Designing a minibinder for a Nocardia DoxX family protein

A helix faced with greasy and small polar side chains offers a binder few charges to hold, so recognition depends largely on fitting its shape. This site on a DoxX family protein from Nocardia posed that problem, along with a second kind of surface at one end, where lysines lay near a glutamate. All structures and binding effects described here came from computer models, and none was measured.

Target sequence: MKKLVGPLSTALGVARIVLGLGYMFNPKLLNIATFGPDGDTPELRITNKMLGVREIIMGSVTLSAARSGSPVLSKSLLASAAADAWDGFGALTTAGASRQAKLSVGFVALTAAALEATAGSLAAER

Starting binder, 69 residues: DFIDILKILIAILKTAVKLLKADQADEGDPDPTTDKAIKTLEALAKFYEKVLKKVEKDDDDDKAKKALQ

A model of the two together, with the target as the first chain:
């Protein structure tokens, strides 16, 4: 197993759980930080909370697999990469969102997808 | 601010490449998956650098226009 698979997988899983907790318990803060003061709405907070629990579930699977040496680690990372790639594509193609919001969310999500794909591919090698 | 975010993303990608290259050197045998990851992350960082230069130029032009008003 590559030396970096464990640390990178742990960091990615922890980051996803932290982000998920933020969306569940303080979605307003994350929306203002991402989109500015006018980017936070009550309707968006409903979606944020739904996303947050899904992020926690995905991050917990990755983190648990990294800690236990489970063969599911690679699959969880590649699934996370696919999800984040879609998030990046979705952000970049959302008509009506500000250019800065689309680019910021899009590039962050695509970078996460690339790191997850790297970690997942390395984990598949053993 | 997107410029600041992009700079951070480039730094993350370059650090990941550096660590992958160091790990590969320690193993002694080339690994095609690590080679592909290095190439992919390097290409992404170079693309992000091109985007950064374009966005920084556009931002500088906007500030120059406002300063002339």
């Amino acid at each position: 197993m590559k030396k970096l698979v464990g640390p990178l997988s742990t960091a990615l899983g922890v980051a996803r759980i932290v982000l998920g907790l933020g969306y569940m318990f303080n979605p307003k803060l994350l929306n203002i930080a991402t989109f500015g003061p006018d980017g936070d709405t009550p309707e968006l907070r409903i979606t944020n909370k739904m996303l947050g629990v899904r992020e926690i579930i995905m991050g917990s699977v990755t983190l648990s697999a990294a800690r236990s040496g489970s063969p599911v680690l690679s699959k969880s990372l590649l699934a996370s990469a696919a999800a984040d790639a879609w998030d990046g594509f979705g952000a970049l193609t959302t008509a009506g969102a500000s250019r800065q919001a689309k680019l910021s969310v899009g590039f962050v999500a695509l970078t996460a997808a690339a790191l997850e794909a790297t970690a997942g591919s390395l984990a598949a090698e053993r | 601010d997107f410029i600041d975010i992009l700079k951070i993303l480039i730094a993350i990608l370059k650090t990941a490449v550096k660590l992958l290259k160091a790990d590969q050197a320690d193993e002694g045998d080339p690994d095609p998956t690590t080679d592909k990851a290095i190439k992919t992350l390097e290409a992404l960082a170079k693309f992000y650098e091109k985007v950064l230069k374009k966005v920084e130029k556009d931002d500088d032009d906007d500030k120059a226009k406002k300063a002339l008003q």

The binder laid two helices against the site, with the loop between them near the charged end. Each mutant was made from the running best binder and compared with it.

The first mutant, D1S with V55S, was predicted to improve binding. Neither original residue had steady contact with the target. Afterwards, S1 only grazed target Q100, and S55, in the second helix, still had no steady partner. The contacts did not explain the gain, and neither change could be credited alone. Both were carried forward.

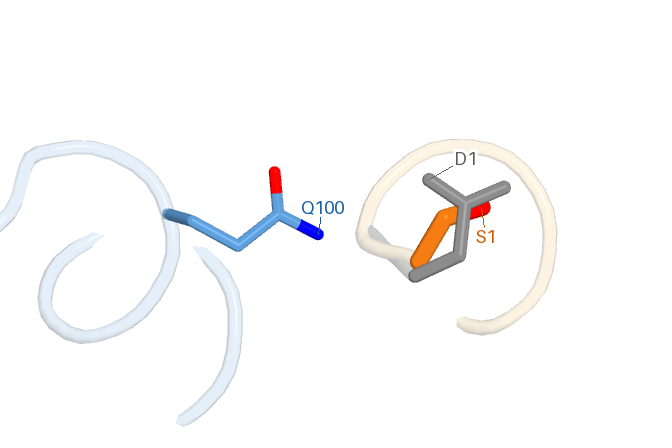
D1S is shown near target Q100, with the old side chain gray, the new one orange and the target residue blue. Dashes in these pictures mark polar contacts in a single prediction; the description keeps to bonds found in a majority of the models.

F2A, at the start of the first helix, was predicted to impair binding severely. The phenylalanine had rested against target L103, S104 and F107, whereas alanine reached only L103. Binder I5 settled against target S104 and binder S55 gained a hydrogen bond to target R99, but these apparently could not replace the broad surface of the ring.

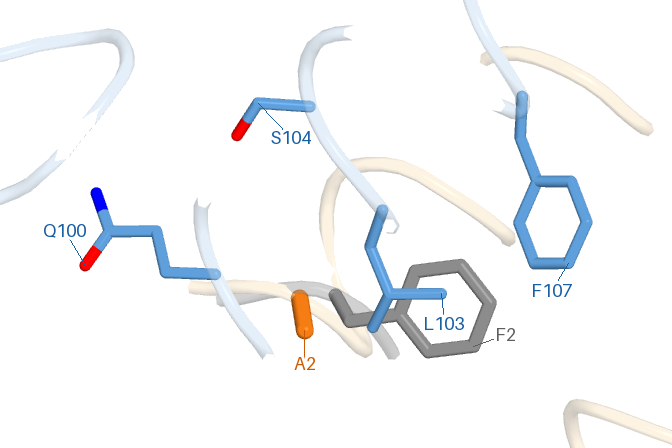
F2A is shown with target Q100, L103, S104 and F107.

The calculation strongly disfavored I5F with E27W, both in the first helix. I5 had only brushed target S104 and V108, while E27 had formed a salt bridge with target K2. The mutant could not be placed reliably on the target. Lost charge pairing or the bulk of either new ring might have been responsible.

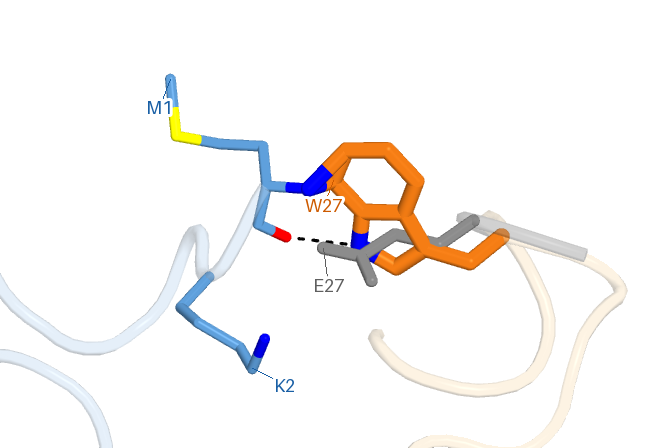
E27W is shown beside target M1 and K2.

T33L with A37H, early in the second helix, was predicted to destabilize the complex. Leucine kept threonine's packing against target S121, L122 and E125 but, having no hydroxyl, lost the hydrogen bond to E125. Histidine kept alanine's contact with target T118, added a hydrogen bond to it and reached target S121. The lost bond or the cost of fitting larger side chains may have outweighed those additions.

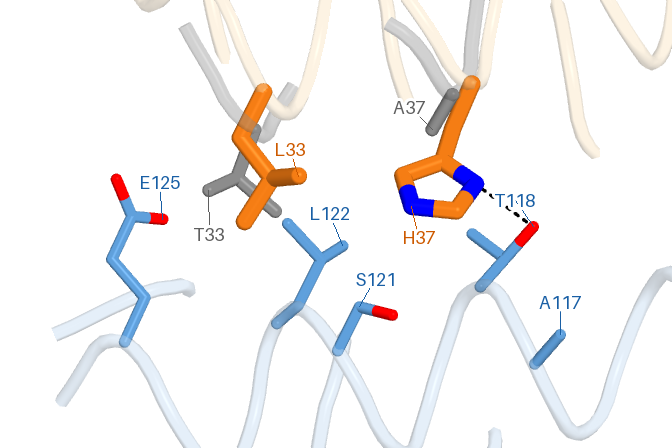
T33L and A37H are shown with target A117, T118, S121, L122 and E125.

Y48W, farther along the second helix, was predicted to impair binding greatly. Tyrosine had lain against target F107 while hydrogen bonding to target T111, and with tryptophan no dependable bound arrangement emerged. Being aromatic thus seemed insufficient, perhaps because tryptophan is wider and lacks the hydroxyl at tyrosine's tip.

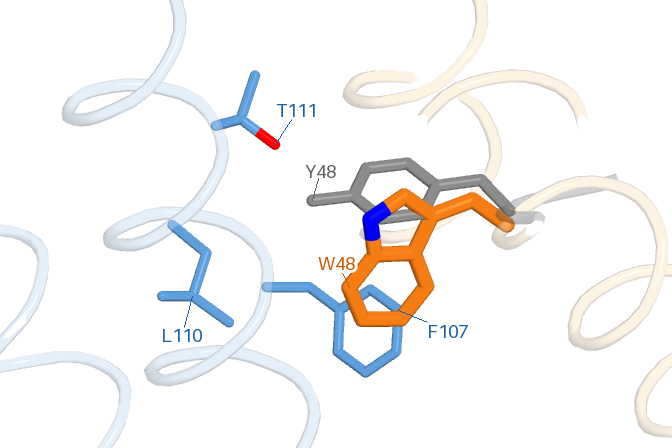
Y48W is laid onto the earlier design's pose, with target F107, L110 and T111.

The pair D31V and V51T was disfavored by the calculation. In the loop, D31 had made a salt bridge with target K2 while sitting near the like charge of target E125. Valine removed both attraction and repulsion and scarcely reached either residue. In the second helix, T51 kept valine's contact with target F107 but brought a hydroxyl to a greasy patch. Either change could have carried the cost.

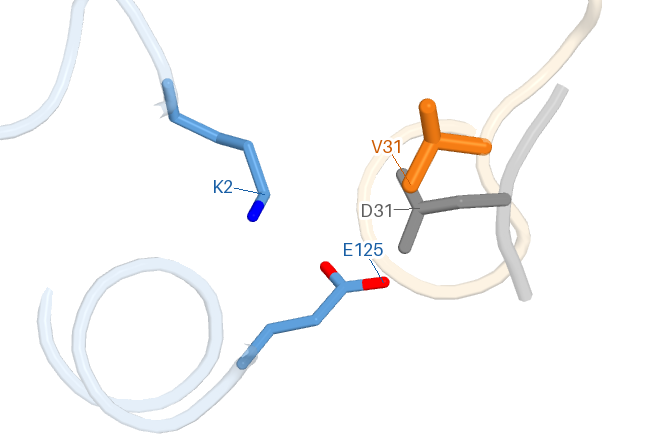
D31V is shown with target K2 and E125.

T34A, in the second helix, was predicted to stabilize the complex. Threonine and alanine alike made only glancing contact with target K2 and L122. The differences appeared in the first helix, where binder D23 gained a hydrogen bond to the backbone of target K3, and binder Q24 gained one to target K2. Alanine is smaller and suits helices better, so it may have let this end of the binder settle more closely. The change joined the running best.

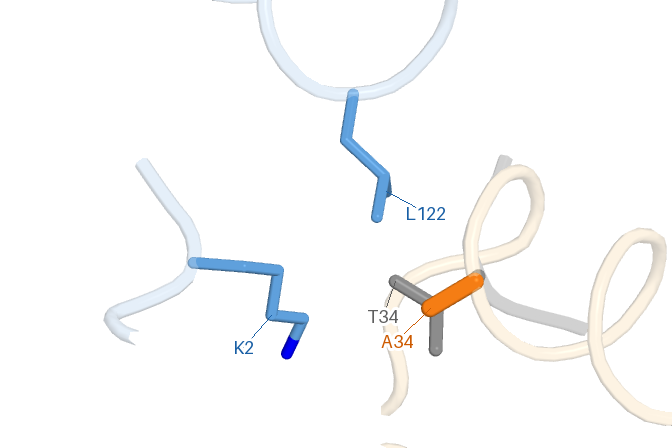
T34A is shown near target K2 and L122.

Combining S1E with L19I was strongly disfavored by the calculation. Position 1 still grazed target Q100, and position 19, in the first helix, still met target L4. Nearby, however, binder L20 lost target L4, and the newly gained hydrogen bonds from D23 and Q24 disappeared as D23 shifted to target M1 and L4. Isoleucine branches closer to the backbone and may have disturbed this region, although its effect was not separated from that of the added charge.

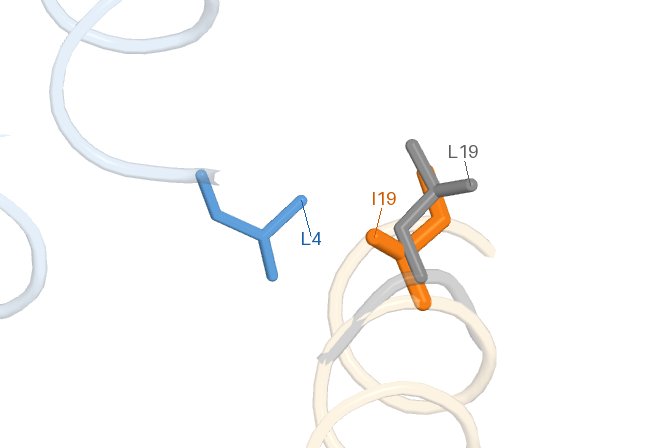
L19I is shown against target L4.

D23G with Y48T was predicted to destabilize the complex greatly. D23 had touched target K2 and bonded to the backbone of target K3, while Y48 had joined target F107 and T111. The mutant had no trustworthy placement. Glycine removes the side chain and tends to loosen helices, and threonine lacks tyrosine's ring and reach, so both ends of the interface may have suffered.

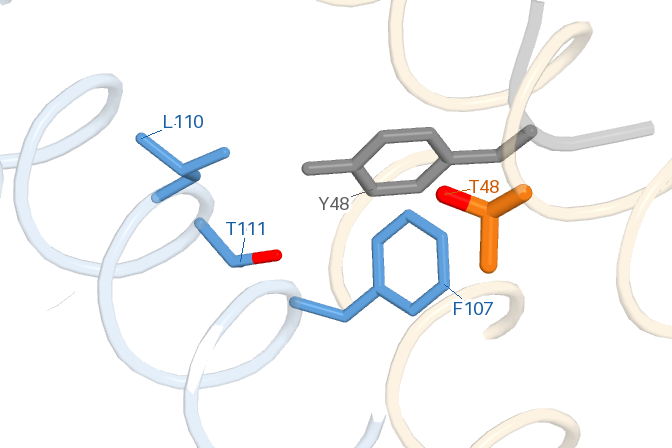
Y48T is shown with target F107, L110 and T111.

For D31H with Y48T, binding was predicted to be badly impaired. D31 had rested against target K2, near target E125, and histidine removed its negative charge, while threonine again took away the ring that met target F107. The binder's position became uncertain. The shared Y48T was a natural suspect, though it was not tested alone.

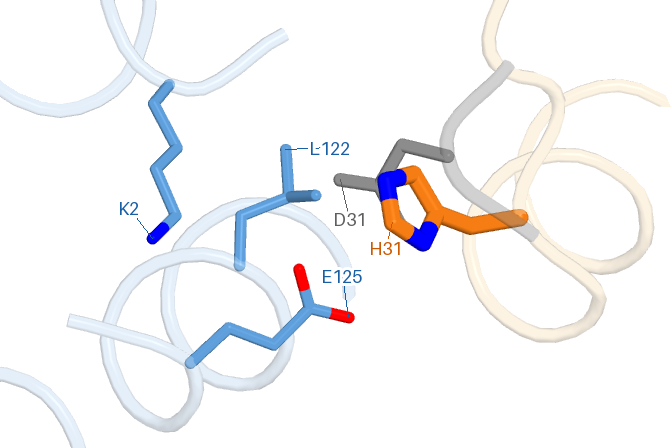
D31H is shown with target K2, L122 and E125.

The calculation heavily disfavored F2R. Phenylalanine's fit against target L103, S104 and F107 gave way to a complex that could not be modelled with confidence. Arginine is large, but also flexible and charged. Taken with F2A, this suggested that the position needed both size and a nonpolar surface.

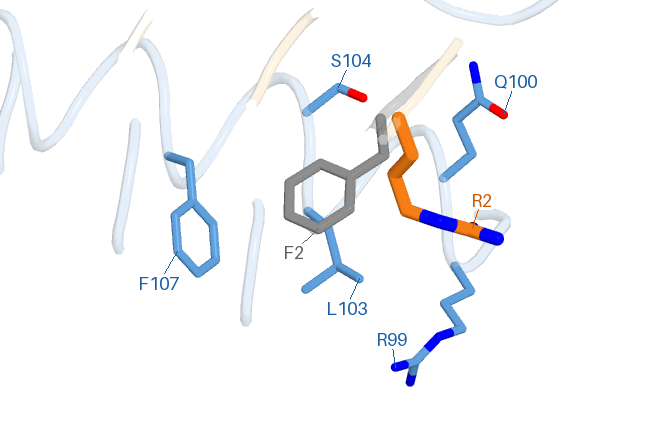
F2R is laid onto the earlier design's pose, with target R99, Q100, L103, S104 and F107.

L9K, in the first helix, was predicted to destabilize the complex severely. Leucine had nestled among target F107, V108 and T111, and the lysine mutant found no convincing position. That patch offered no acidic partner, so burying a positive charge there was probably costly.

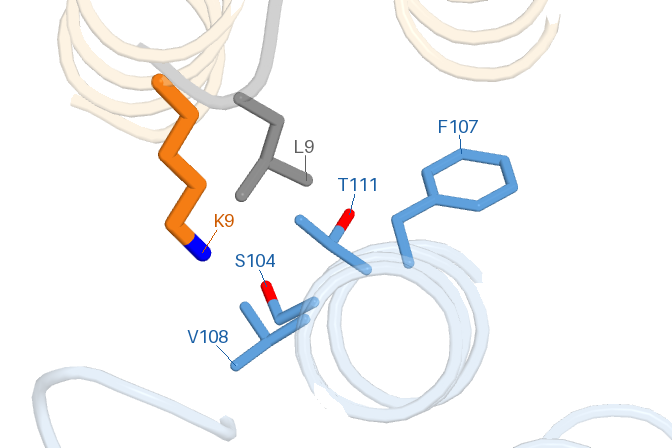
L9K is shown with target S104, F107, V108 and T111.

Together, D31E and L44R were predicted to impair binding sharply. The longer acid in the loop met target M1 instead of K2 and stayed near the like charge of target E125. In the second helix, arginine pressed on target A114, which leucine had hardly reached. Binder L19 lost target L4, binder D23 moved its hydrogen bond from target K3 to M1, and binder Q24 lost its bond to target K2. This rearrangement, or a charge beside a nonpolar surface, might have explained the result.

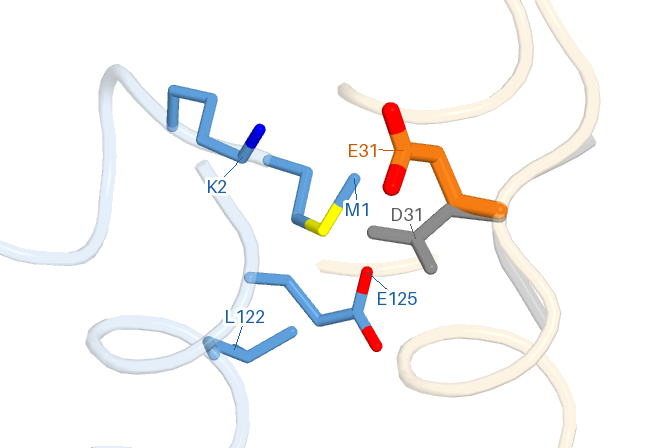
D31E is shown with target M1, K2, L122 and E125.

The mutant carrying D23Y and Y48L was strongly disfavored by the calculation. It yielded no reliable interface to inspect. A bulky ring replaced the aspartate that had bonded to the backbone of target K3, and leucine, though greasy enough for target F107, could not supply tyrosine's hydrogen bond to target T111. Either loss may have mattered.

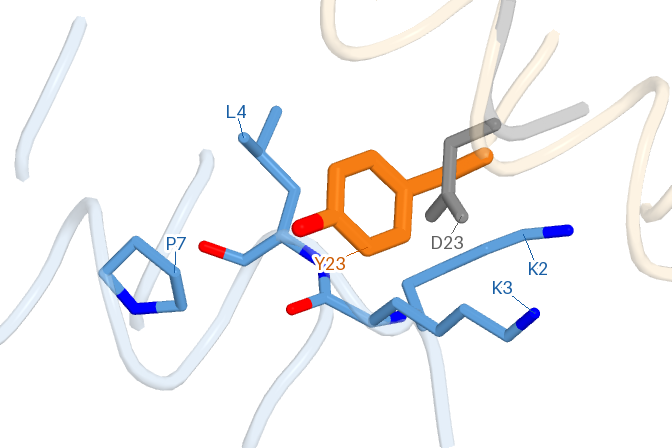
D23Y is laid onto the earlier design's pose, with target K2, K3, L4 and P7.

A16V with A43S was predicted to improve binding. In the first helix, A16 had barely reached target L115, and valine now packed against it. Position 43, in the second helix, had no steady target contact before or after. Binder L20 also gained contact with target K2 and L122, and binder D23 added a hydrogen bond to the backbone of target L4. Filling a small nonpolar gap was a plausible explanation, but the changes were not tested separately. Both entered the running best.

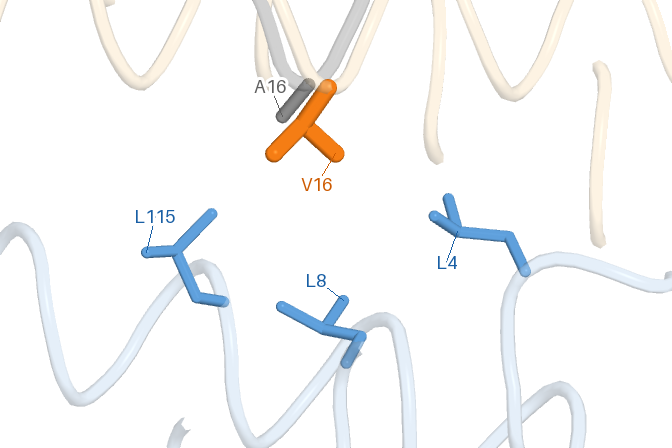
A16V is shown with target L4, L8 and L115.

F2R with D31Y was predicted to destabilize the complex greatly. F2 had covered target Q100, L103, S104 and F107, and D31 had formed a salt bridge with target K2. The mutant's bound position was unresolved. Since F2R alone had done much the same earlier, little could be learned about the tyrosine.

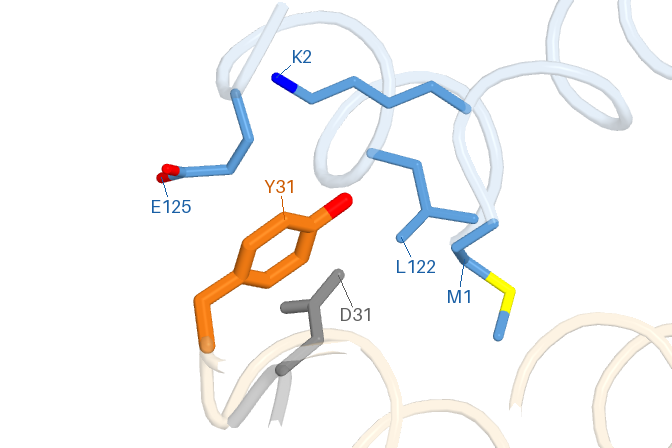
D31Y is shown with target M1, K2, L122 and E125.

The calculation disfavored D31N with A37I. Asparagine gave up the salt bridge to target K2 and hydrogen bonded to target E125, while isoleucine kept alanine's contact with target T118 and extended to L122. Binder L20 lost target K2 and L122, binder D23 lost target K2, and binder D23, Q24 and E27 picked up target M1. Relieving a repulsion apparently did not repay the lost charge pair, or isoleucine may have displaced L20.

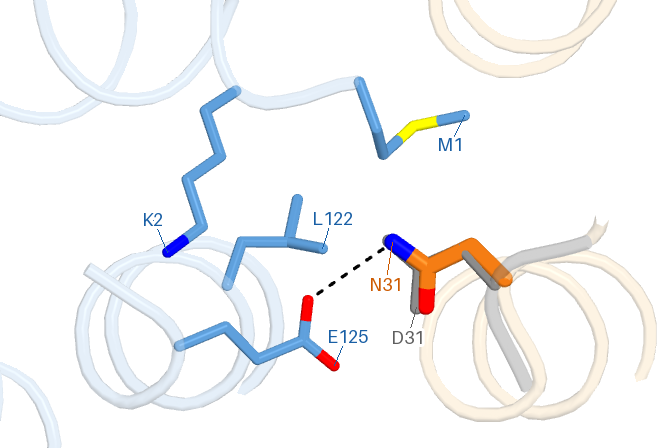
D31N is shown with target M1, K2, L122 and E125.

The best design overall carried D1S, A16V, T34A, A43S and V55S. It was predicted to bind far better than the start, with a confidently modelled interface.

Final binder: SFIDILKILIAILKTVVKLLKADQADEGDPDPTADKAIKTLESLAKFYEKVLKKSEKDDDDDKAKKALQ

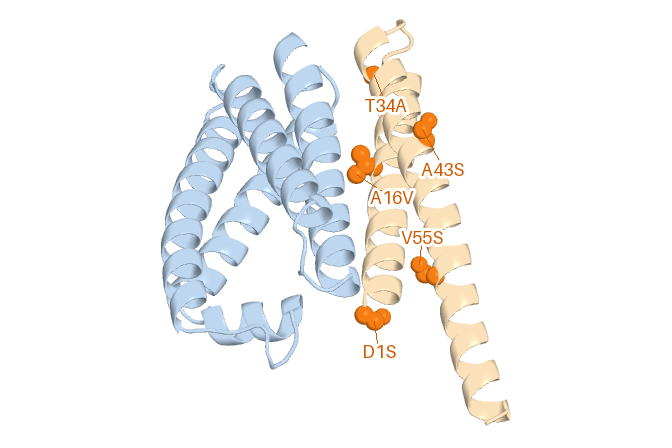
The final complex is shown with the target pale blue, the binder pale orange and the side chains that differ from the start as orange spheres.

The predictions favored a binder that surrounded target F107 with nonpolar surface, supplied by binder F2, L6, L9, F47, Y48 and V51. The clearest preferences were for a large hydrophobic ring at position 2, an uncharged aliphatic side chain at 9, and tyrosine at 48, which also hydrogen bonded to target T111. Along the middle, the favored design set binder L13, V16 and L41 against target T111, L115 and A114, respectively. It kept small alanines at binder positions 34 and 37, and a threonine at 33 to bond with target E125.

At the charged end, the predictions favored binder L19 and L20 against target L4, binder D23 bonded to the target backbone, and polar or acidic partners for target K2 and K3 at binder positions 24, 26, 27 and 31. Every mutant replacing D31 was disfavored, though each carried a second change. The calculations argued against shrinking F2, placing charge in the greasy patch, replacing Y48, or adding bulk at the expense of the polar network around the target's first residues.